# Substitutions in a nanobody against a bacterial helical backbone metal receptor

The nanobody covered a surface of a bacterial helical backbone metal receptor formed mainly by loops and a short stretch of helix, where aromatic and other nonpolar side chains lay among charged ones. All structures and binding outcomes described here were computed rather than measured.

Target sequence: KENLITPNPKLRACYLIWKDPYMTVGADTFIHDMLSHCGFENVFGNQLRYPVITVDDIRKANPSHLFLSSEPYPFSEKHIEALQKEFPITNIQFV

Starting nanobody: EVQLLESGGGLVQPGGSLRLSCAASGRTENIISMAWFRQAPGKERELVSEILGASIFYYADSVKGRFTISRDNSKNTLYLQMNSLKPEDTAVYYCNAVRVYHSTSFEYWGQGTLVTVSS

Modelled complex:
Amino acid sequence: KENLITPNPKLRACYLIWKDPYMTVGADTFIHDMLSHCGFENVFGNQLRYPVITVDDIRKANPSHLFLSSEPYPFSEKHIEALQKEFPITNIQFV
Amino acid sequence: EVQLLESGGGLVQPGGSLRLSCAASGRTENIISMAWFRQAPGKERELVSEILGASIFYYADSVKGRFTISRDNSKNTLYLQMNSLKPEDTAVYYCNAVRVYHSTSFEYWGQGTLVTVSS
Repeated sequence: KENLITPNPKLRACYLIWKDPYMTVGADTFIHDMLSHCGFENVFGNQLRYPVITVDDIRKANPSHLFLSSEPYPFSEKHIEALQKEFPITNIQFV
Repeated sequence: EVQLLESGGGLVQPGGSLRLSCAASGRTENIISMAWFRQAPGKERELVSEILGASIFYYADSVKGRFTISRDNSKNTLYLQMNSLKPEDTAVYYCNAVRVYHSTSFEYWGQGTLVTVSS
């Protein structure tokens, strides 16, 4: 019988790099590695490259943090405002 | 449809240099990412370097300071300048591109170019 080592819980994050459609980051991206290094679990880390996702996919994954890049899609403050309406308790930030 | 054609691989001694090219042809509008991956014998494919958008550049720790990725948009060509090569860099190097068009994403891979670093 092996002893289990329970790691500290990580904050759960979704990182968006595109809109129309929303696209996120999979396990084989540098952003996924960066999230892990910063102590976040990538809620879409079971996928590869830059998968297309919907608002409903994000809601089902239920991240505590939603990160928006400035490129390749030029996310701006109006996009934060729109997403905050969809995700009222989520911490939404530019990176 | 996008086609990616890698070139520039070969045999080189440790400490040497090579420059890889990846020419993209076909419907190359709206490419949002271009990257180099590599796969060494018996190992999983790994990300080496990437340009995301216009100005986000990434390098794996194992190649930082030795490899430089660049892109010539007028020729739709991605480059990887590889300096101070080590035997551990031996692998097939693959070009990858991601394109978005009409709310659909597309992923493309080249057939690869072999780099061998050996005495």

Numbering is sequential along each chain and follows no antibody scheme. In the starting model, the binder's CDR2 lay against target Phe30, Arg49, Tyr50, Glu71 and Pro72. CDR1 and CDR3 both reached target Trp18 and Met23, and CDR3 also met target Arg49 and Tyr50. Each trial altered the best design so far, called the baseline.

## 1. Isoleucine in place of Ser33

Computed against the baseline, isoleucine in place of Ser33 in CDR1 was flat for binding. The serine had only grazed target Arg49 and Tyr50, whereas isoleucine packed against Tyr50. The added nonpolar contact brought no evident benefit, and serine stayed.

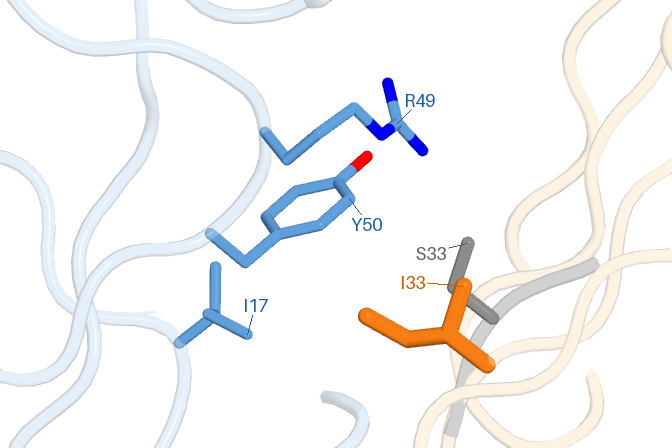
Isoleucine (orange) in place of binder Ser33 (gray), with target Ile17, Arg49 and Tyr50 (blue). Here and below, any dashes link polar atoms that lie close in one sampled model; the text counts only contacts that most of the models share.

## 2. Glutamine in place of Asn96

Versus the baseline, the variant with glutamine in place of Asn96 in CDR3 was predicted to bind about equally well. The longer amide lost asparagine's hydrogen bond to target Arg49, and binder Glu107 lost its salt bridge to the same arginine. Neither interaction therefore appeared essential. Asparagine was retained.

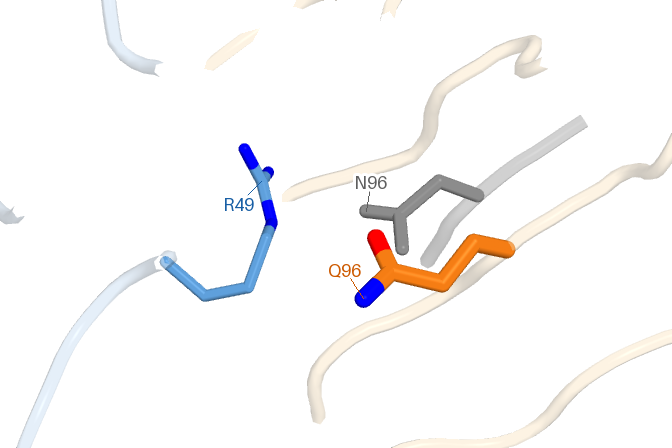
Glutamine in place of binder Asn96, with target Arg49.

## 3. Leucine in place of Glu50

With leucine in place of Glu50 in CDR2, predicted affinity sank far below the baseline. The glutamate had formed a salt bridge with target Arg49, hydrogen-bonded to target Tyr50, and rested against that ring and target Phe30. Leucine can supply neither polar interaction, which may explain why the variant could not be placed reliably on the target. It was discarded.

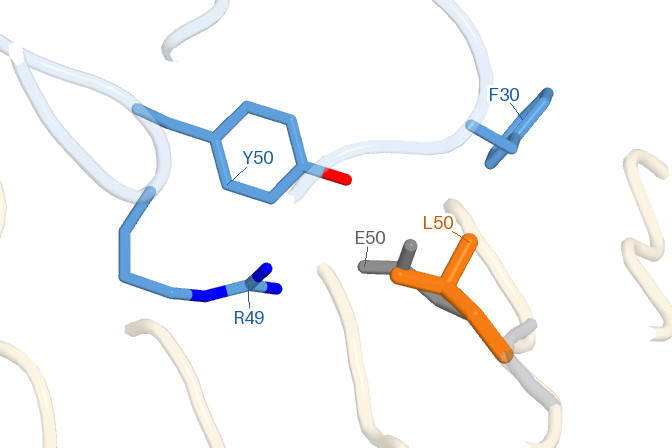
Leucine in place of binder Glu50, laid onto the earlier design's pose, with target Phe30, Arg49 and Tyr50.

## 4. Phenylalanine in place of Glu50

On this prediction, phenylalanine in place of binder Glu50 would make binding much weaker. A ring might in principle suit target Phe30 and Tyr50, but again no dependable binding arrangement emerged. Together with the leucine result, this suggested that nonpolar bulk could not replace the carboxylate's bonds to target Arg49 and Tyr50. Glutamate stayed.

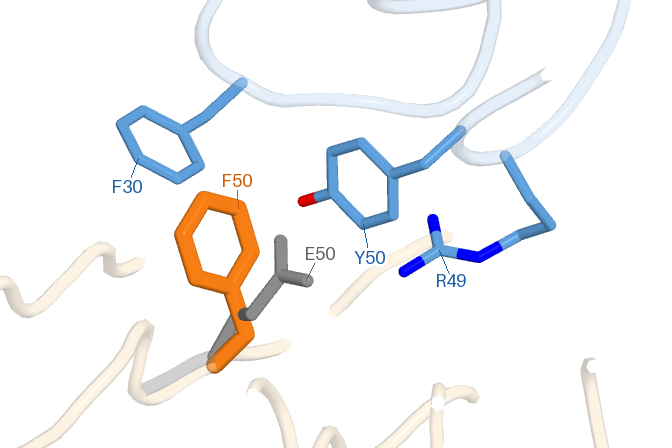
Phenylalanine in place of binder Glu50, laid onto the earlier design's pose, with target Phe30, Arg49 and Tyr50.

## 5. Isoleucine in place of Val98

Relative to the baseline, isoleucine in place of Val98 in CDR3 raised predicted affinity. Both residues packed against target Tyr50, and isoleucine's extra carbon plausibly filled the space beside the ring better while preserving the branched shape. Elsewhere, binder Tyr58 gained contact with target Thr29, binder Ser105 drew away from target Met23, and binder Glu107 lost its salt bridge to target Arg49. This variant became the baseline.

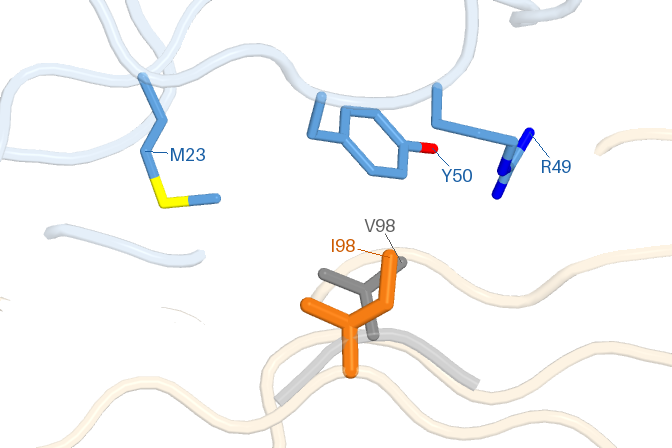
Isoleucine in place of binder Val98, with target Met23, Arg49 and Tyr50.

## 6. Lysine in place of Ser33

Lysine in place of binder Ser33 was evaluated for its effect on binding, and the prediction was strongly unfavorable. Serine had lightly brushed target Tyr50, while the lysine variant gave no trustworthy complex. A long, positive side chain may be poorly tolerated so near target Arg49. The substitution was dropped.

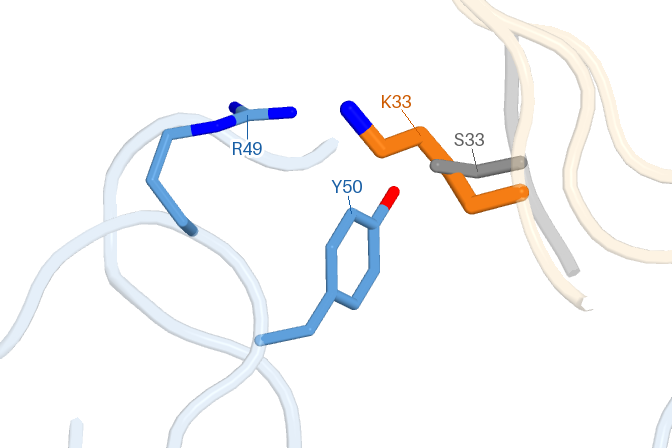
Lysine in place of binder Ser33, with target Arg49 and Tyr50.

## 7. Leucine in place of Val100

Computed against the baseline, leucine in place of Val100 in CDR3 was strongly negative for binding. Leucine kept valine's contacts with target Trp18 and Met23 and added Pro21, and binder Arg45 gained a salt bridge to target Asp28. However, packing was lost between binder Ile32 and target Pro72, and between binder Tyr58 and target Thr29. These scattered changes suggested that the longer side chain shifted how the nanobody sat. Valine stayed.

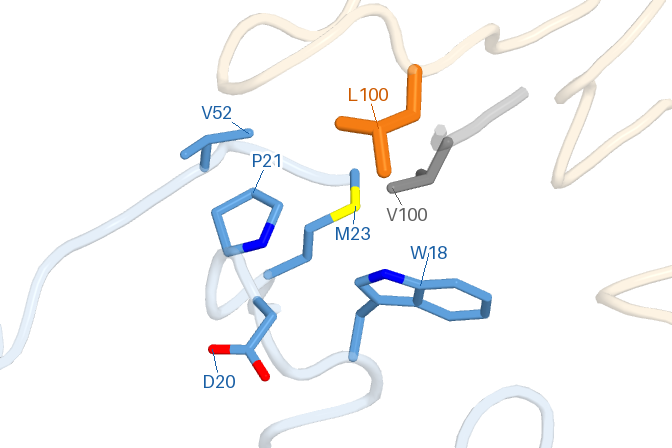
Leucine in place of binder Val100, with target Trp18, Asp20, Pro21, Met23 and Val52.

## 8. Alanine in place of Leu52

Versus the baseline, the variant with alanine in place of Leu52 in CDR2 was predicted to be a far weaker binder. Leucine had rested against target Tyr50 and Pro72, and without it the nanobody's placement became uncertain. A methyl group was probably too short to cover this nonpolar patch, and leucine was kept.

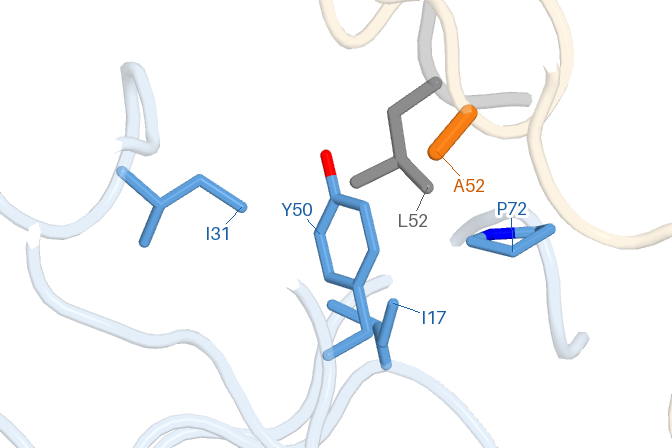
Alanine in place of binder Leu52, with target Ile17, Ile31, Tyr50 and Pro72.

## 9. Arginine in place of Ser33

With arginine in place of binder Ser33, modelled affinity fell far below the baseline. Arginine packed against target Tyr50, which serine had only skimmed, but brought its positive charge close to target Arg49. That target residue lost its salt bridge with binder Glu50 and gained one with binder Glu107, while binder Tyr58 left target Thr29. Charge repulsion would fit both this result and the lysine one. Serine stayed.

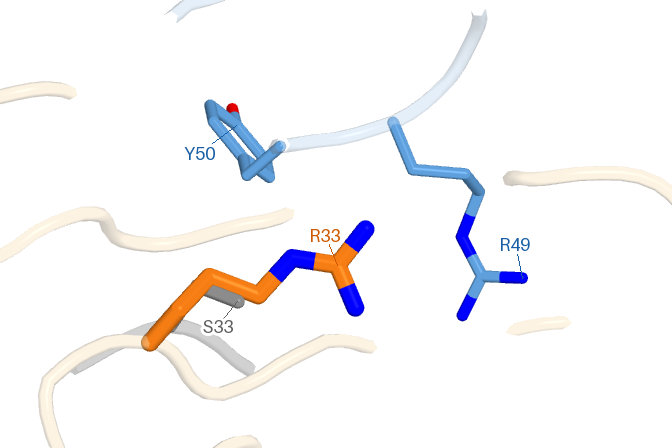
Arginine in place of binder Ser33, with target Arg49 and Tyr50.

## 10. Glycine in place of Ser33

On this prediction, glycine in place of binder Ser33 would make binding weaker. Serine's faint contact with target Tyr50 disappeared, although binder Ser105 regained packing against target Met23. The contacts did not readily explain the loss; a more flexible CDR1 was one possibility. Glycine was not adopted.

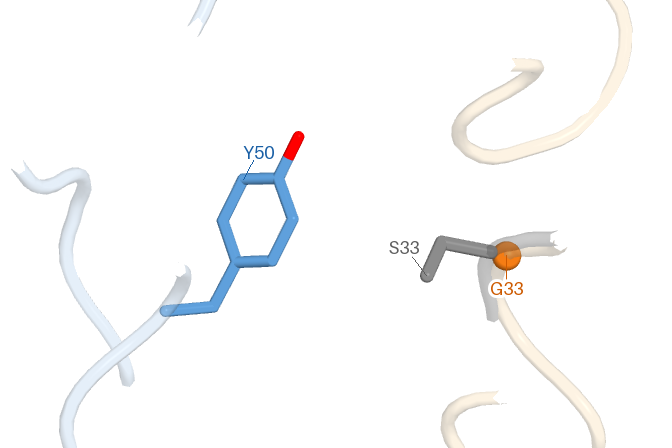
Glycine in place of binder Ser33, with target Tyr50.

## 11. Lysine in place of Tyr58

Relative to the baseline, lysine in place of Tyr58 in CDR2 raised predicted affinity. Lysine preserved tyrosine's packing against target Thr29 and Phe30 and added a salt bridge to target Asp33, while binder Ile56 gained contact with target Ile31. A hydrocarbon chain ending in a positive charge seemed well suited to a nonpolar patch bordered by an acid. This variant, which also carried Ile98, became the baseline.

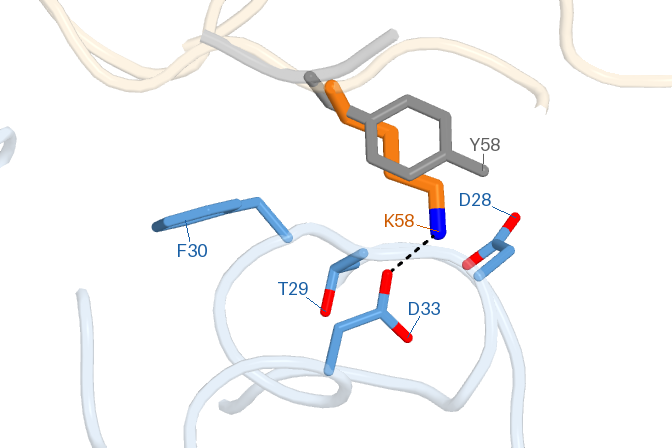
Lysine in place of binder Tyr58, with target Asp28, Thr29, Phe30 and Asp33.

## 12. Arginine in place of Thr104

Arginine in place of Thr104 in CDR3 was evaluated, and the predicted effect on binding was neutral. Both side chains made only glancing contact with target Pro21, so the position probably lay too far out for size or charge to matter. Threonine stayed.

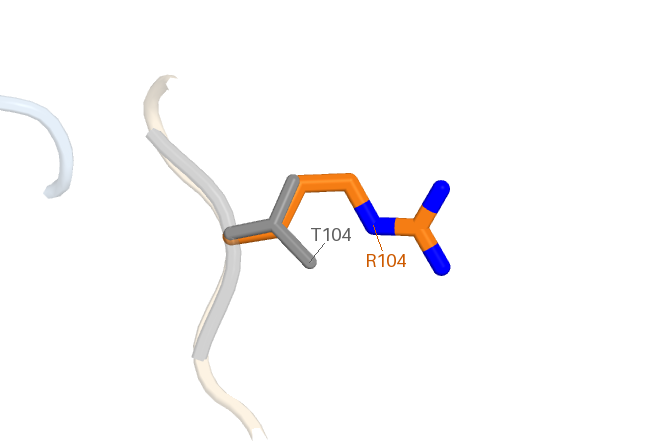
Arginine in place of binder Thr104, with no target residue near enough to be drawn.

## 13. Alanine in place of Ser105

Computed against the baseline, alanine in place of Ser105 in CDR3 was flat for binding. Each residue just reached target Met23 and Val52, suggesting that the serine hydroxyl contributed little. The baseline was unchanged.

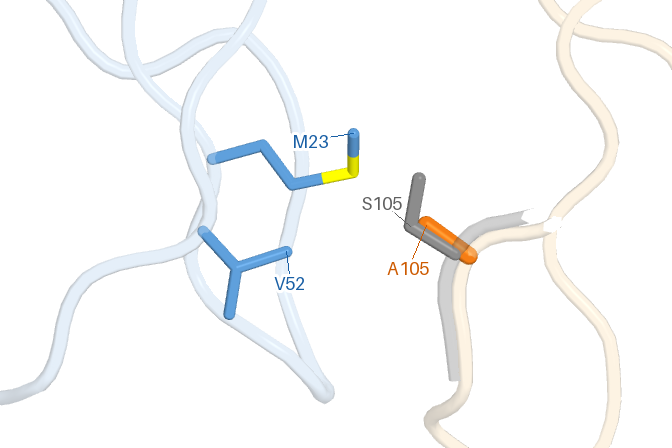
Alanine in place of binder Ser105, with target Met23 and Val52.

## 14. Isoleucine in place of Phe57

Versus the baseline, the variant with isoleucine in place of Phe57 in CDR2 was expected to bind about as well. Contact with target Phe30 remained marginal. Neighboring binder Lys58 gained packing against target Asp28 and a hydrogen bond to its backbone, without an evident advantage. Phenylalanine was retained.

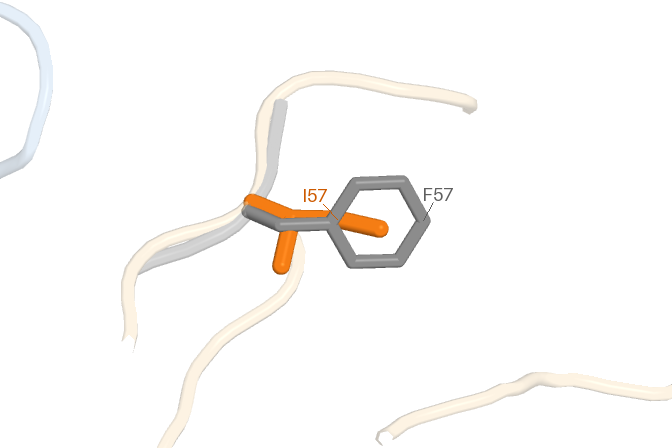
Isoleucine in place of binder Phe57, with no target residue near enough to be drawn.

## 15. Leucine in place of Ile32

With leucine in place of Ile32 in CDR1, predicted affinity sank below the baseline. Leucine retained isoleucine's contacts with target Trp18, Met23 and Pro72 and added Ile17 and Tyr50, so the contacts alone did not explain the decline. Isoleucine branches nearer the backbone, which may have suited the surface or the loop's shape better, and it stayed.

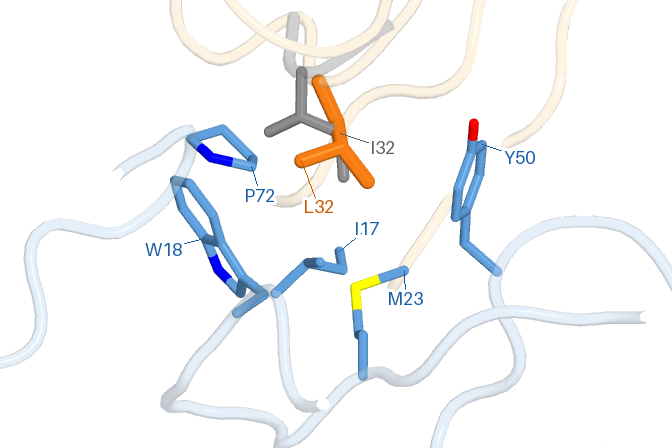
Leucine in place of binder Ile32, with target Ile17, Trp18, Met23, Tyr50 and Pro72.

## 16. Histidine in place of Leu52

On this prediction, histidine in place of binder Leu52 would make binding far weaker. Leucine now lay against target Ile17, Tyr50 and Pro72, whereas the variant had no reliable position on the target. With both small alanine and flat, polar histidine faring poorly, the patch appeared to need a sizable aliphatic group. Leucine stayed.

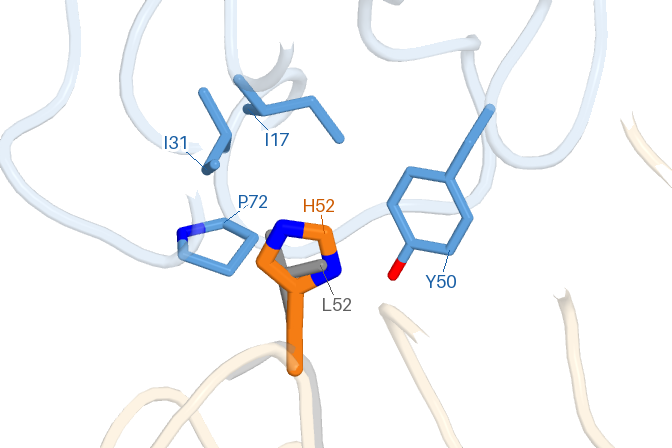
Histidine in place of binder Leu52, with target Ile17, Ile31, Tyr50 and Pro72.

## 17. Histidine in place of Ser55

Histidine in place of Ser55 in CDR2 kept predicted affinity near the baseline. Serine had hydrogen-bonded to target Glu71, and the variant held the same partner through a backbone hydrogen bond. This may have made the side chain's identity less important. Serine was kept.

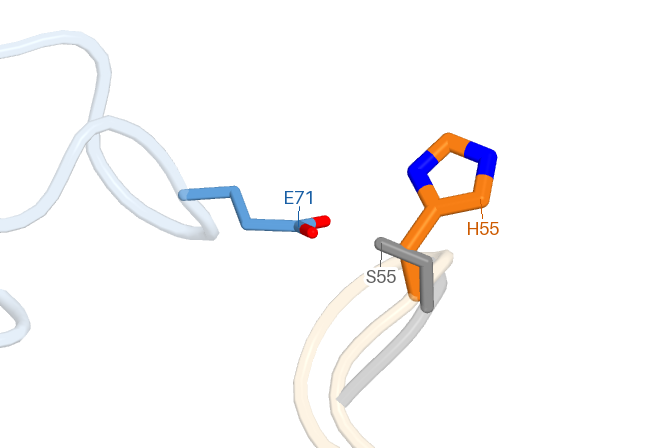
Histidine in place of binder Ser55, with target Glu71.

## 18. Leucine in place of Ser103

Leucine in place of Ser103 in CDR3 was evaluated for binding, and the prediction was neutral. Serine had scarcely reached target Asp20 and Pro21, while leucine packed against Asp20. A nonpolar group probably gained little from meeting a charged residue at the rim, and it was not carried forward.

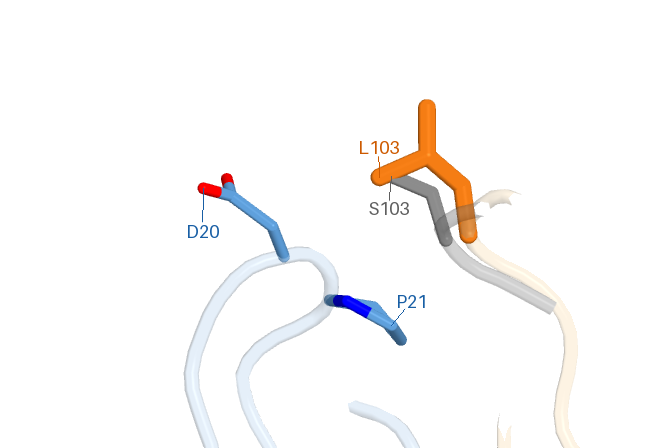
Leucine in place of binder Ser103, with target Asp20 and Pro21.

## 19. Tryptophan in place of Ile98

Computed against the baseline, tryptophan in place of binder Ile98 was negative for binding. The indole kept isoleucine's contact with target Tyr50 and extended to target Arg49, where its bulk may have caused crowding. Isoleucine, having outperformed both a smaller and a larger residue, appeared the closest fit and stayed.

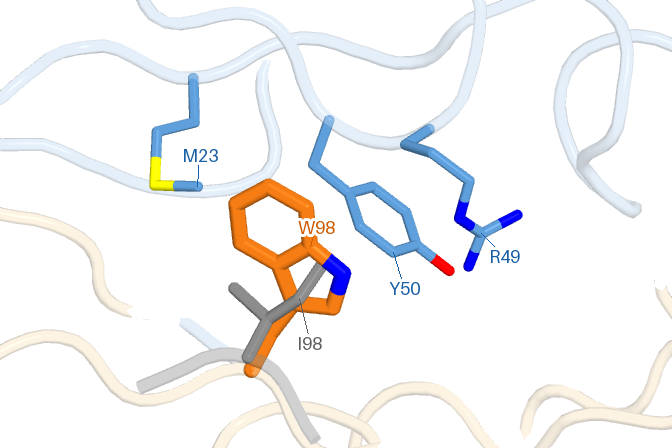
Tryptophan in place of binder Ile98, with target Met23, Arg49 and Tyr50.

## The final design

The best design carried isoleucine in place of Val98 and lysine in place of Tyr58. It was predicted to bind far better than the starting nanobody, and its interface was modelled with confidence.

Final nanobody: EVQLLESGGGLVQPGGSLRLSCAASGRTENIISMAWFRQAPGKERELVSEILGASIFKYADSVKGRFTISRDNSKNTLYLQMNSLKPEDTAVYYCNAIRVYHSTSFEYWGQGTLVTVSS

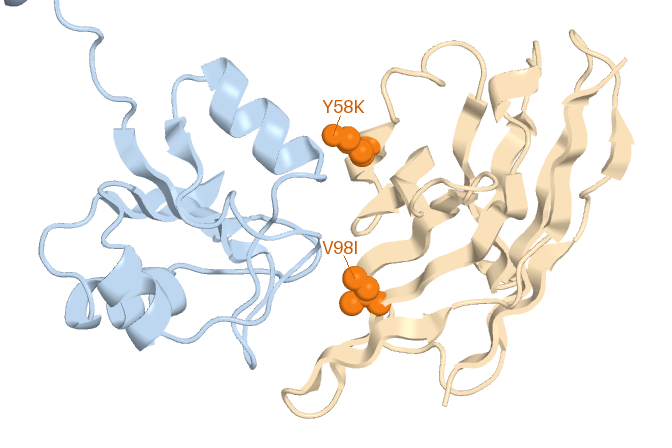
The final complex, with the target pale blue, the binder pale orange and the substituted Lys58 and Ile98 side chains as orange spheres.

## What this target wants from a binder

The predictions favored a glutamate at binder position 50, bonded to target Arg49 and Tyr50, amid closely fitted aliphatic side chains. Binder Leu52 covered target Ile17, Tyr50 and Pro72, binder Ile98 met target Tyr50, and the beta-branched Ile32 and Val100 of the binder lay against target Trp18 and Met23. At position 58 they favored lysine, which packed against target Thr29 and Phe30 while pairing with Asp33. Binder Phe37, Ala54 and Ile56 also made contact but were not varied.

The predictions disfavored nonpolar replacements for binder Glu50, a small or polar residue at 52, positive charge or glycine at 33, leucine at 32 or 100, and tryptophan at 98. The substitutions tried at binder positions 55, 57, 96 and 103 to 105 made little difference. Touching more of the target did not reliably improve predicted binding, which appeared to depend more on matching local shape and charge.